User: The site on this four-helix bundle copper-binding protein is mostly helical surface, with alanines, cysteines and leucines lying among charged residues. A binder has to cover the nonpolar parts while accommodating the charges. How does this 79-residue minibinder approach that?

Target: MNHCNWCADACLEEDNVKDMVACIRVDKACATTCNSLAEILATNYKNVQGLVDYCLKICKECGDECEKWPSDHCKKCAKACRELEDALKKFRA

Starting binder: SSSEVAALEIAALTVSFGHSKSKNLADKAIKALKDVAESNSELQEIYEEYFGEEELEEEELEEKIIEAAEKFVKILENQ

Here is the predicted structure of the unmutated complex.
Amino acid sequence: MNHCNWCADACLEEDNVKDMVACIRVDKACATTCNSLAEILATNYKNVQGLVDYCLKICKECGDECEKWPSDHCKKCAKACRELEDALKKFRA
Amino acid sequence: SSSEVAALEIAALTVSFGHSKSKNLADKAIKALKDVAESNSELQEIYEEYFGEEELEEEELEEKIIEAAEKFVKILENQ
């Protein structure tokens, strides 16, 4: 599939390669987890609490990583992560 | 509630799309917005504002999906 995220692509800079690898890994984990949650929800399968809990954790981490970078793409991704965090918390409540 | 599930699905697809730039994920997000909008006239109006006329350029697609999803989630969470 895609090896690069829009946020990860924007963060490729010469002096930040190690930080970029960490960001890329978190972005990929978040993207895959969020896609999995969406696909399961679309089938109306209801036993999702464990995935919701993990999605909340990775989504918070991903939002924190995206906010480290000044690009508009990273800011938009962080905003989407924060909105998903809120939706996950409401769903759990 | 089905509204809370729909809101969660849309928010999750938006995050997934925002990180991957996948055409497949963009298509999935737009399809989900369309399906949810079919039973809600307020959401249908928003859907048509963002996606109604023409094929979208890749440059505009991220912003439009994120903005439309924000509006959808807010409305769905208030039902």

Reply: All structures and outcomes here are computational predictions, and none comes from an assay. The binder lays helix 1 along the target from L41 to H73, with helices 2 and 4 at the edges. Each trial makes substitutions in the parent, the best binder so far.

User: What do V5F and T14K do?

Reply: Predicted affinity increases, and this becomes the parent. F5 keeps valine's contact with target L41 and also reaches K46 and F91. T14 only grazed target A80, whereas K14 forms a salt bridge with target E83. Either could explain the gain, which comes despite binder S16 losing its hydrogen bond to the target A31 backbone.

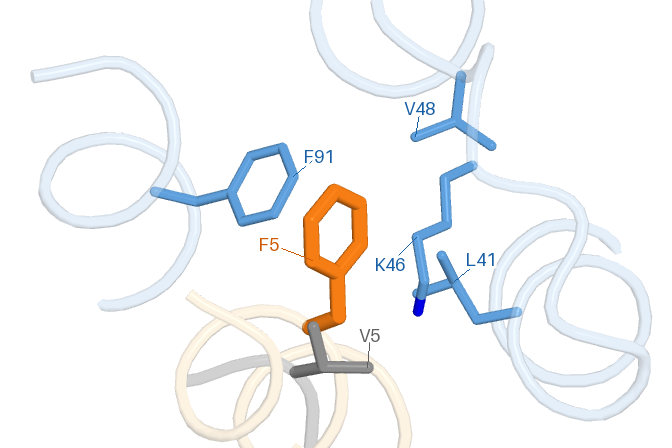
V5F near target L41, K46 and F91, with the old side chain gray, the new one orange and target residues blue. In every panel, a dashed line is a polar contact in that particular model; a bond that most other predictions lack is treated as absent in the text.

User: And F5Y with A12Y?

Reply: The pair scores far below the parent, with no reliable binding mode. F5 only acquires a hydroxyl, but A12 sits against target C34 and L37, where a ring may not fit.

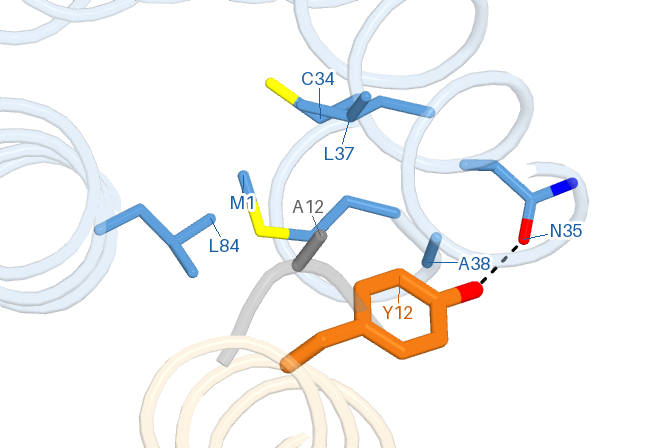
A12Y near target C34, L37 and A38.

User: How about L8I and E9M?

Reply: The calculation strongly disfavors them and cannot place the binder with confidence. In the parent, L8 nestles among target L37, L41, A87, L88 and F91, while E9 lies over A38, L41 and A42. Isoleucine's earlier branching or the loss of glutamate could be responsible.

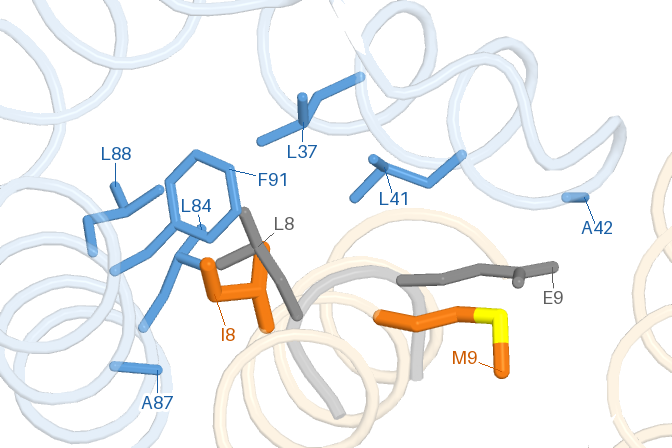
L8I and E9M near target L37, L41, A42 and F91.

User: What about E9V with H19K?

Reply: Predicted affinity is much lower, and the pose is uncertain. H19 touches target D27, A31 and C77, so lysine may put a charge into partly nonpolar surroundings. Valine at 9 is also shorter than glutamate and less suited to a helix.

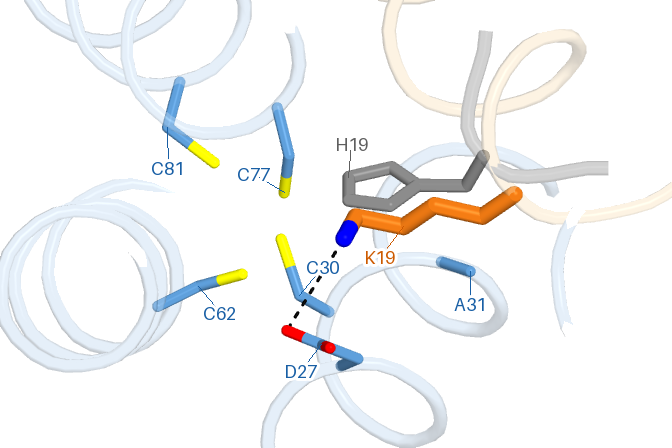
H19K near target D27, A31 and C77.

User: And H19I with E70S?

Reply: This scores above the parent and replaces it. I19 retains histidine's contacts and adds target C30, and binder S16 recovers its hydrogen bond. A nonpolar side chain plausibly suits these cysteines and alanine. E70 had no persistent contact and S70 just brushes target E83, though removing a negative charge there may also help.

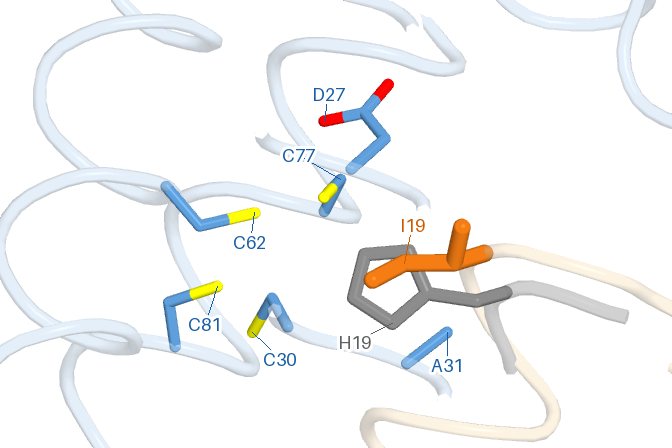
H19I near target D27, C30, A31 and C77.

User: What happens with F5R and E77L?

Reply: The calculation favors them, and both carry forward. Like phenylalanine, R5 lies against target L41 and F91, but it also hydrogen-bonds to the backbone of I40, L41, T43 and Y45. Arginine is well suited to the carbonyls exposed where a helix ends. Binder 77 trades a salt bridge with target K90 for nonpolar contact with A87 and K90. Their separate contributions are unknown.

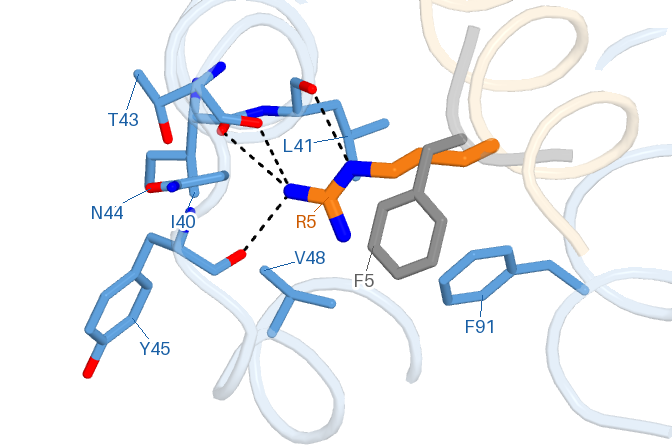
F5R near target I40, L41, T43, Y45 and F91.

User: How do A11M and S16I fare?

Reply: Predicted affinity decreases sharply. M11 extends beyond target L84 to E83 and A87, but I16 lacks the hydroxyl that bonded to the target A31 backbone. Binder L8 also loses target L37, and binder L77 loses target K90, suggesting that the added bulk disturbs the fit.

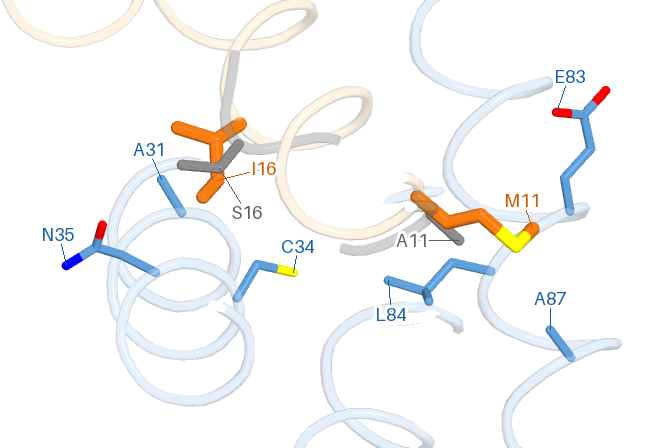
S16I and A11M near target A31, N35, E83 and L84.

User: What about A12K and K28R?

Reply: They score far below the parent and yield no dependable complex. Arginine could in principle preserve K28's hydrogen bond to target N35 and salt bridge to E39. A long, charged lysine replacing the methyl against target C34 seems the likelier problem.

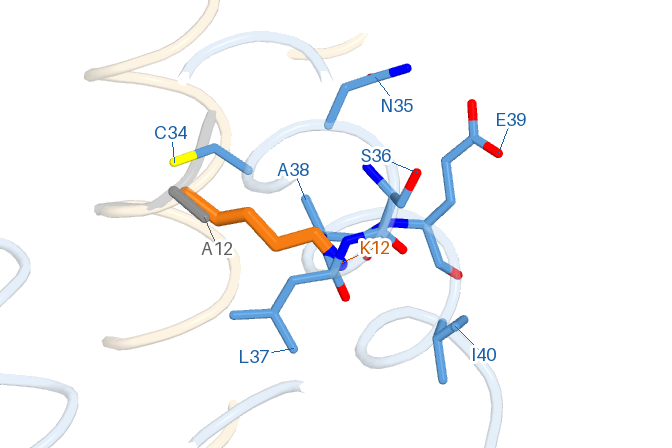
A12K, overlaid on the parent's pose, near target C34, L37 and A38.

User: And R5Q with V15W?

Reply: This pair is heavily disfavored, leaving the binding mode unresolved. V15 fits among target C34, A80, C81 and L84, probably too tight a space for tryptophan. Glutamine may also fall short of R5's backbone partners.

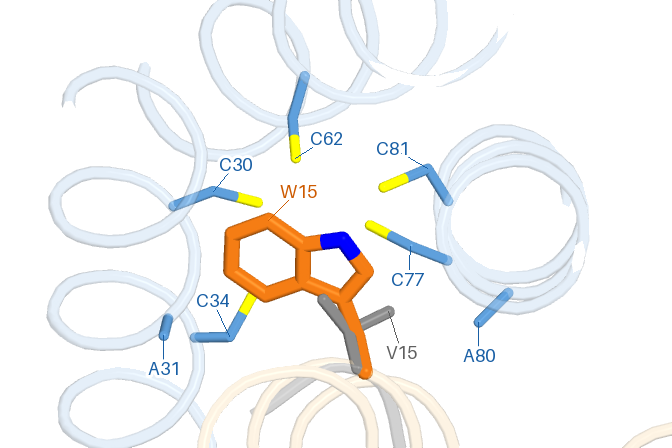
V15W, overlaid on the parent's pose, near target C34, A80 and C81.

User: What do G18D and I19M give?

Reply: Predicted affinity is lower. M19 adds target C62 to isoleucine's contacts, but binder S16 loses its hydrogen bond. G18 skimmed target H73, and D18 only skims K76, C77 and A80, so its carboxylate may shed water for little return.

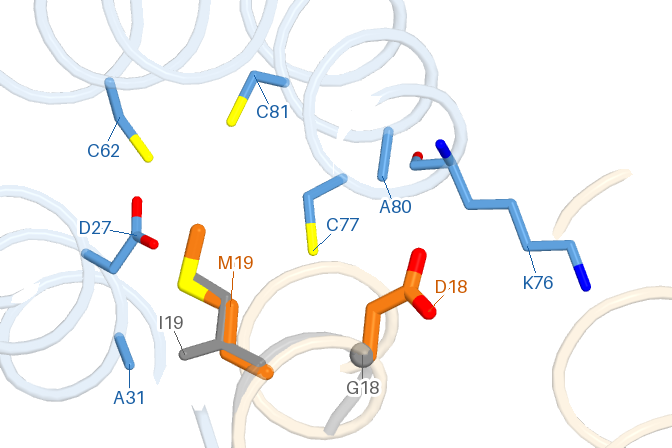
I19M and G18D near target D27, C62, K76 and C77.

User: And G18I with S20T?

Reply: Predicted affinity is higher, making this the parent. I18 rests against target K76 and C77, covering surface that glycine left open. T20, like serine, scarcely meets target A31. The contacts point to I18, though no variant separates the two.

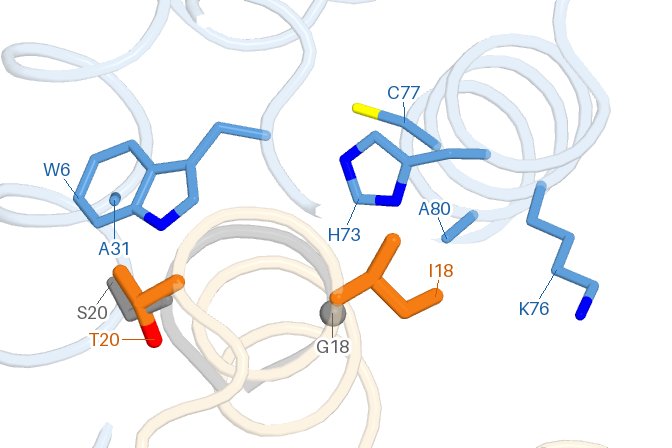
G18I and S20T near target A31, K76 and C77.

User: How does A12K do alongside L77K?

Reply: It scores far below the parent. The binder adopts a different pose, with residue 12 leaving target C34 for L41 and F91. K77 gives up leucine's contact with target A87 and only grazes K90 and A93. Crowding at 12 is again plausible, as is repulsion from target K90.

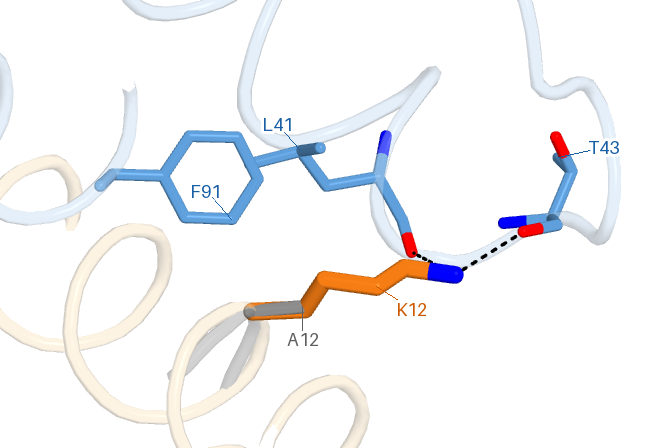
A12K near target L41, T43 and F91, with the parent overlaid on the variant's pose.

User: What about L8M and E9P?

Reply: Predicted affinity falls steeply, and no trustworthy pose emerges. Methionine may fill L8's nonpolar pocket less snugly. Proline removes a backbone amide hydrogen and could distort helix 1 where it crosses target A38 and L41.

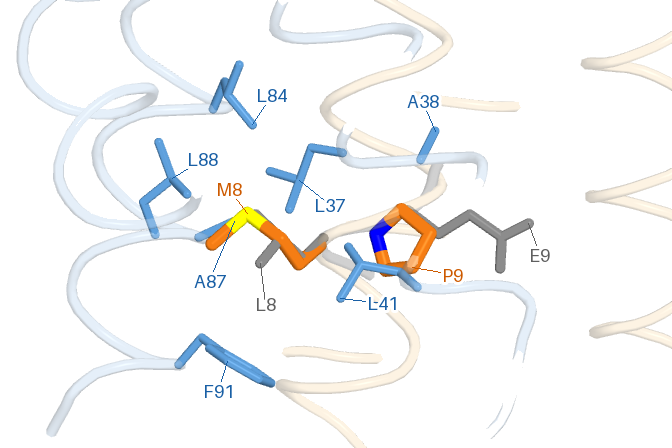
L8M and E9P, overlaid on the parent's pose, near target L37, A38 and L41.

User: And E62R with L77M?

Reply: The pair scores about level with the parent, which stays. M77 keeps leucine's contacts with target A87 and K90, and its backbone hydrogen-bonds to K90. E62 had no lasting partner, and R62 merely brushes target H73. Small gains and losses elsewhere may cancel.

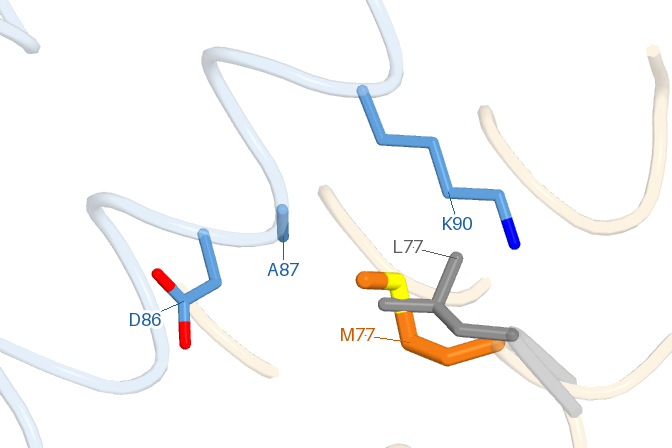
L77M near target D86, A87 and K90.

User: What follows from R5Y and A12W?

Reply: The calculation strongly disfavors them and finds no convincing placement. Tyrosine cannot reproduce R5's network of backbone hydrogen bonds, and tryptophan probably overfills the space beside target C34. Every enlargement of A12 so far is heavily disfavored, though always with a second substitution.

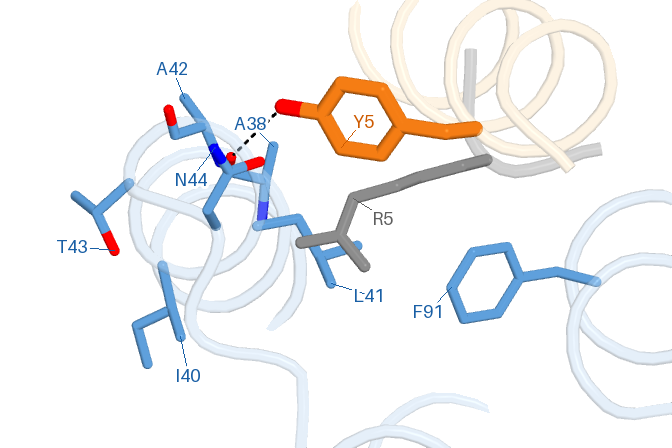
R5Y near target I40, L41, T43 and F91.

User: How about L25I and K28R?

Reply: Predicted affinity is essentially unchanged, so the parent stays. R28 preserves lysine's bonds to target N35 and E39, while I25 touches N35 less than leucine does. This tolerance supports A12K as the cause of the earlier drop with K28R.

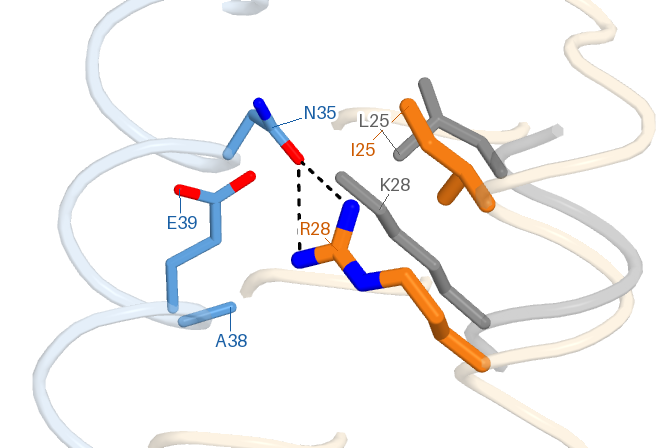
K28R and L25I near target N35, A38 and E39.

User: And L8F with L25M?

Reply: They score far below the parent. F8 gains target A38 and L84 but loses leucine's contacts with A87 and F91, suggesting that the ring sits differently in the pocket. M25 has little contact with target N35, and binder S16 loses its own, so the cause may be shared.

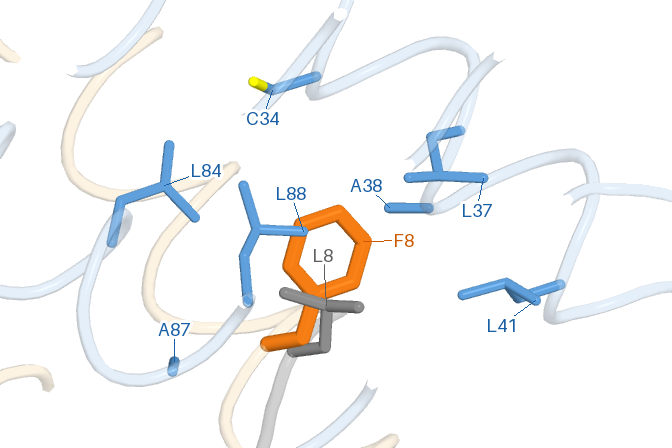
L8F near target L37, A38, L41, L84 and L88.

User: Which design is best overall, and what does this target want?

Reply: The best is the parent formed by G18I and S20T, which also carries V5R, T14K, H19I, E70S and E77L. Its predicted affinity is much higher than the starting binder's, and its interface is modelled with confidence.

Final binder: SSSERAALEIAALKVSFIITKSKNLADKAIKALKDVAESNSELQEIYEEYFGEEELEEEELEEKIIEAASKFVKILLNQ

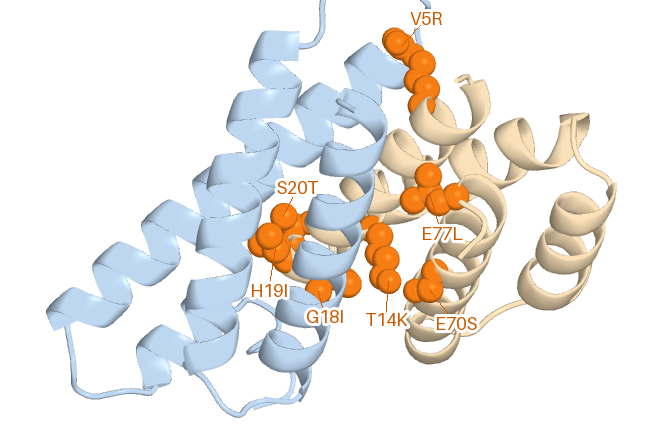
The final complex, with the target pale blue, the binder pale orange and side chains that differ from the start as orange spheres.

The predictions favor a closely fitted helix 1: leucine at 8 in the pocket around target L37 and F91, alanine at 12 against target C34, and valine at 15 by target C81. Isoleucines at 18 and 19 cover the area around target C77, and leucine or methionine at 77 suits target A87 and K90.

The favored polar groups have definite partners. Binder R5 and S16 bond to the target backbone, binder K14 pairs with target E83, and lysine or arginine at 28 meets target N35 and E39. Glutamate at 9 is worth keeping, although its contacts do not explain why.

The predictions argue against bulk at binder 12 and 15, reshaping L8, proline in helix 1, and aspartate at 18 or lysine at 19. Because the substitutions come in pairs, each of these preferences remains an inference.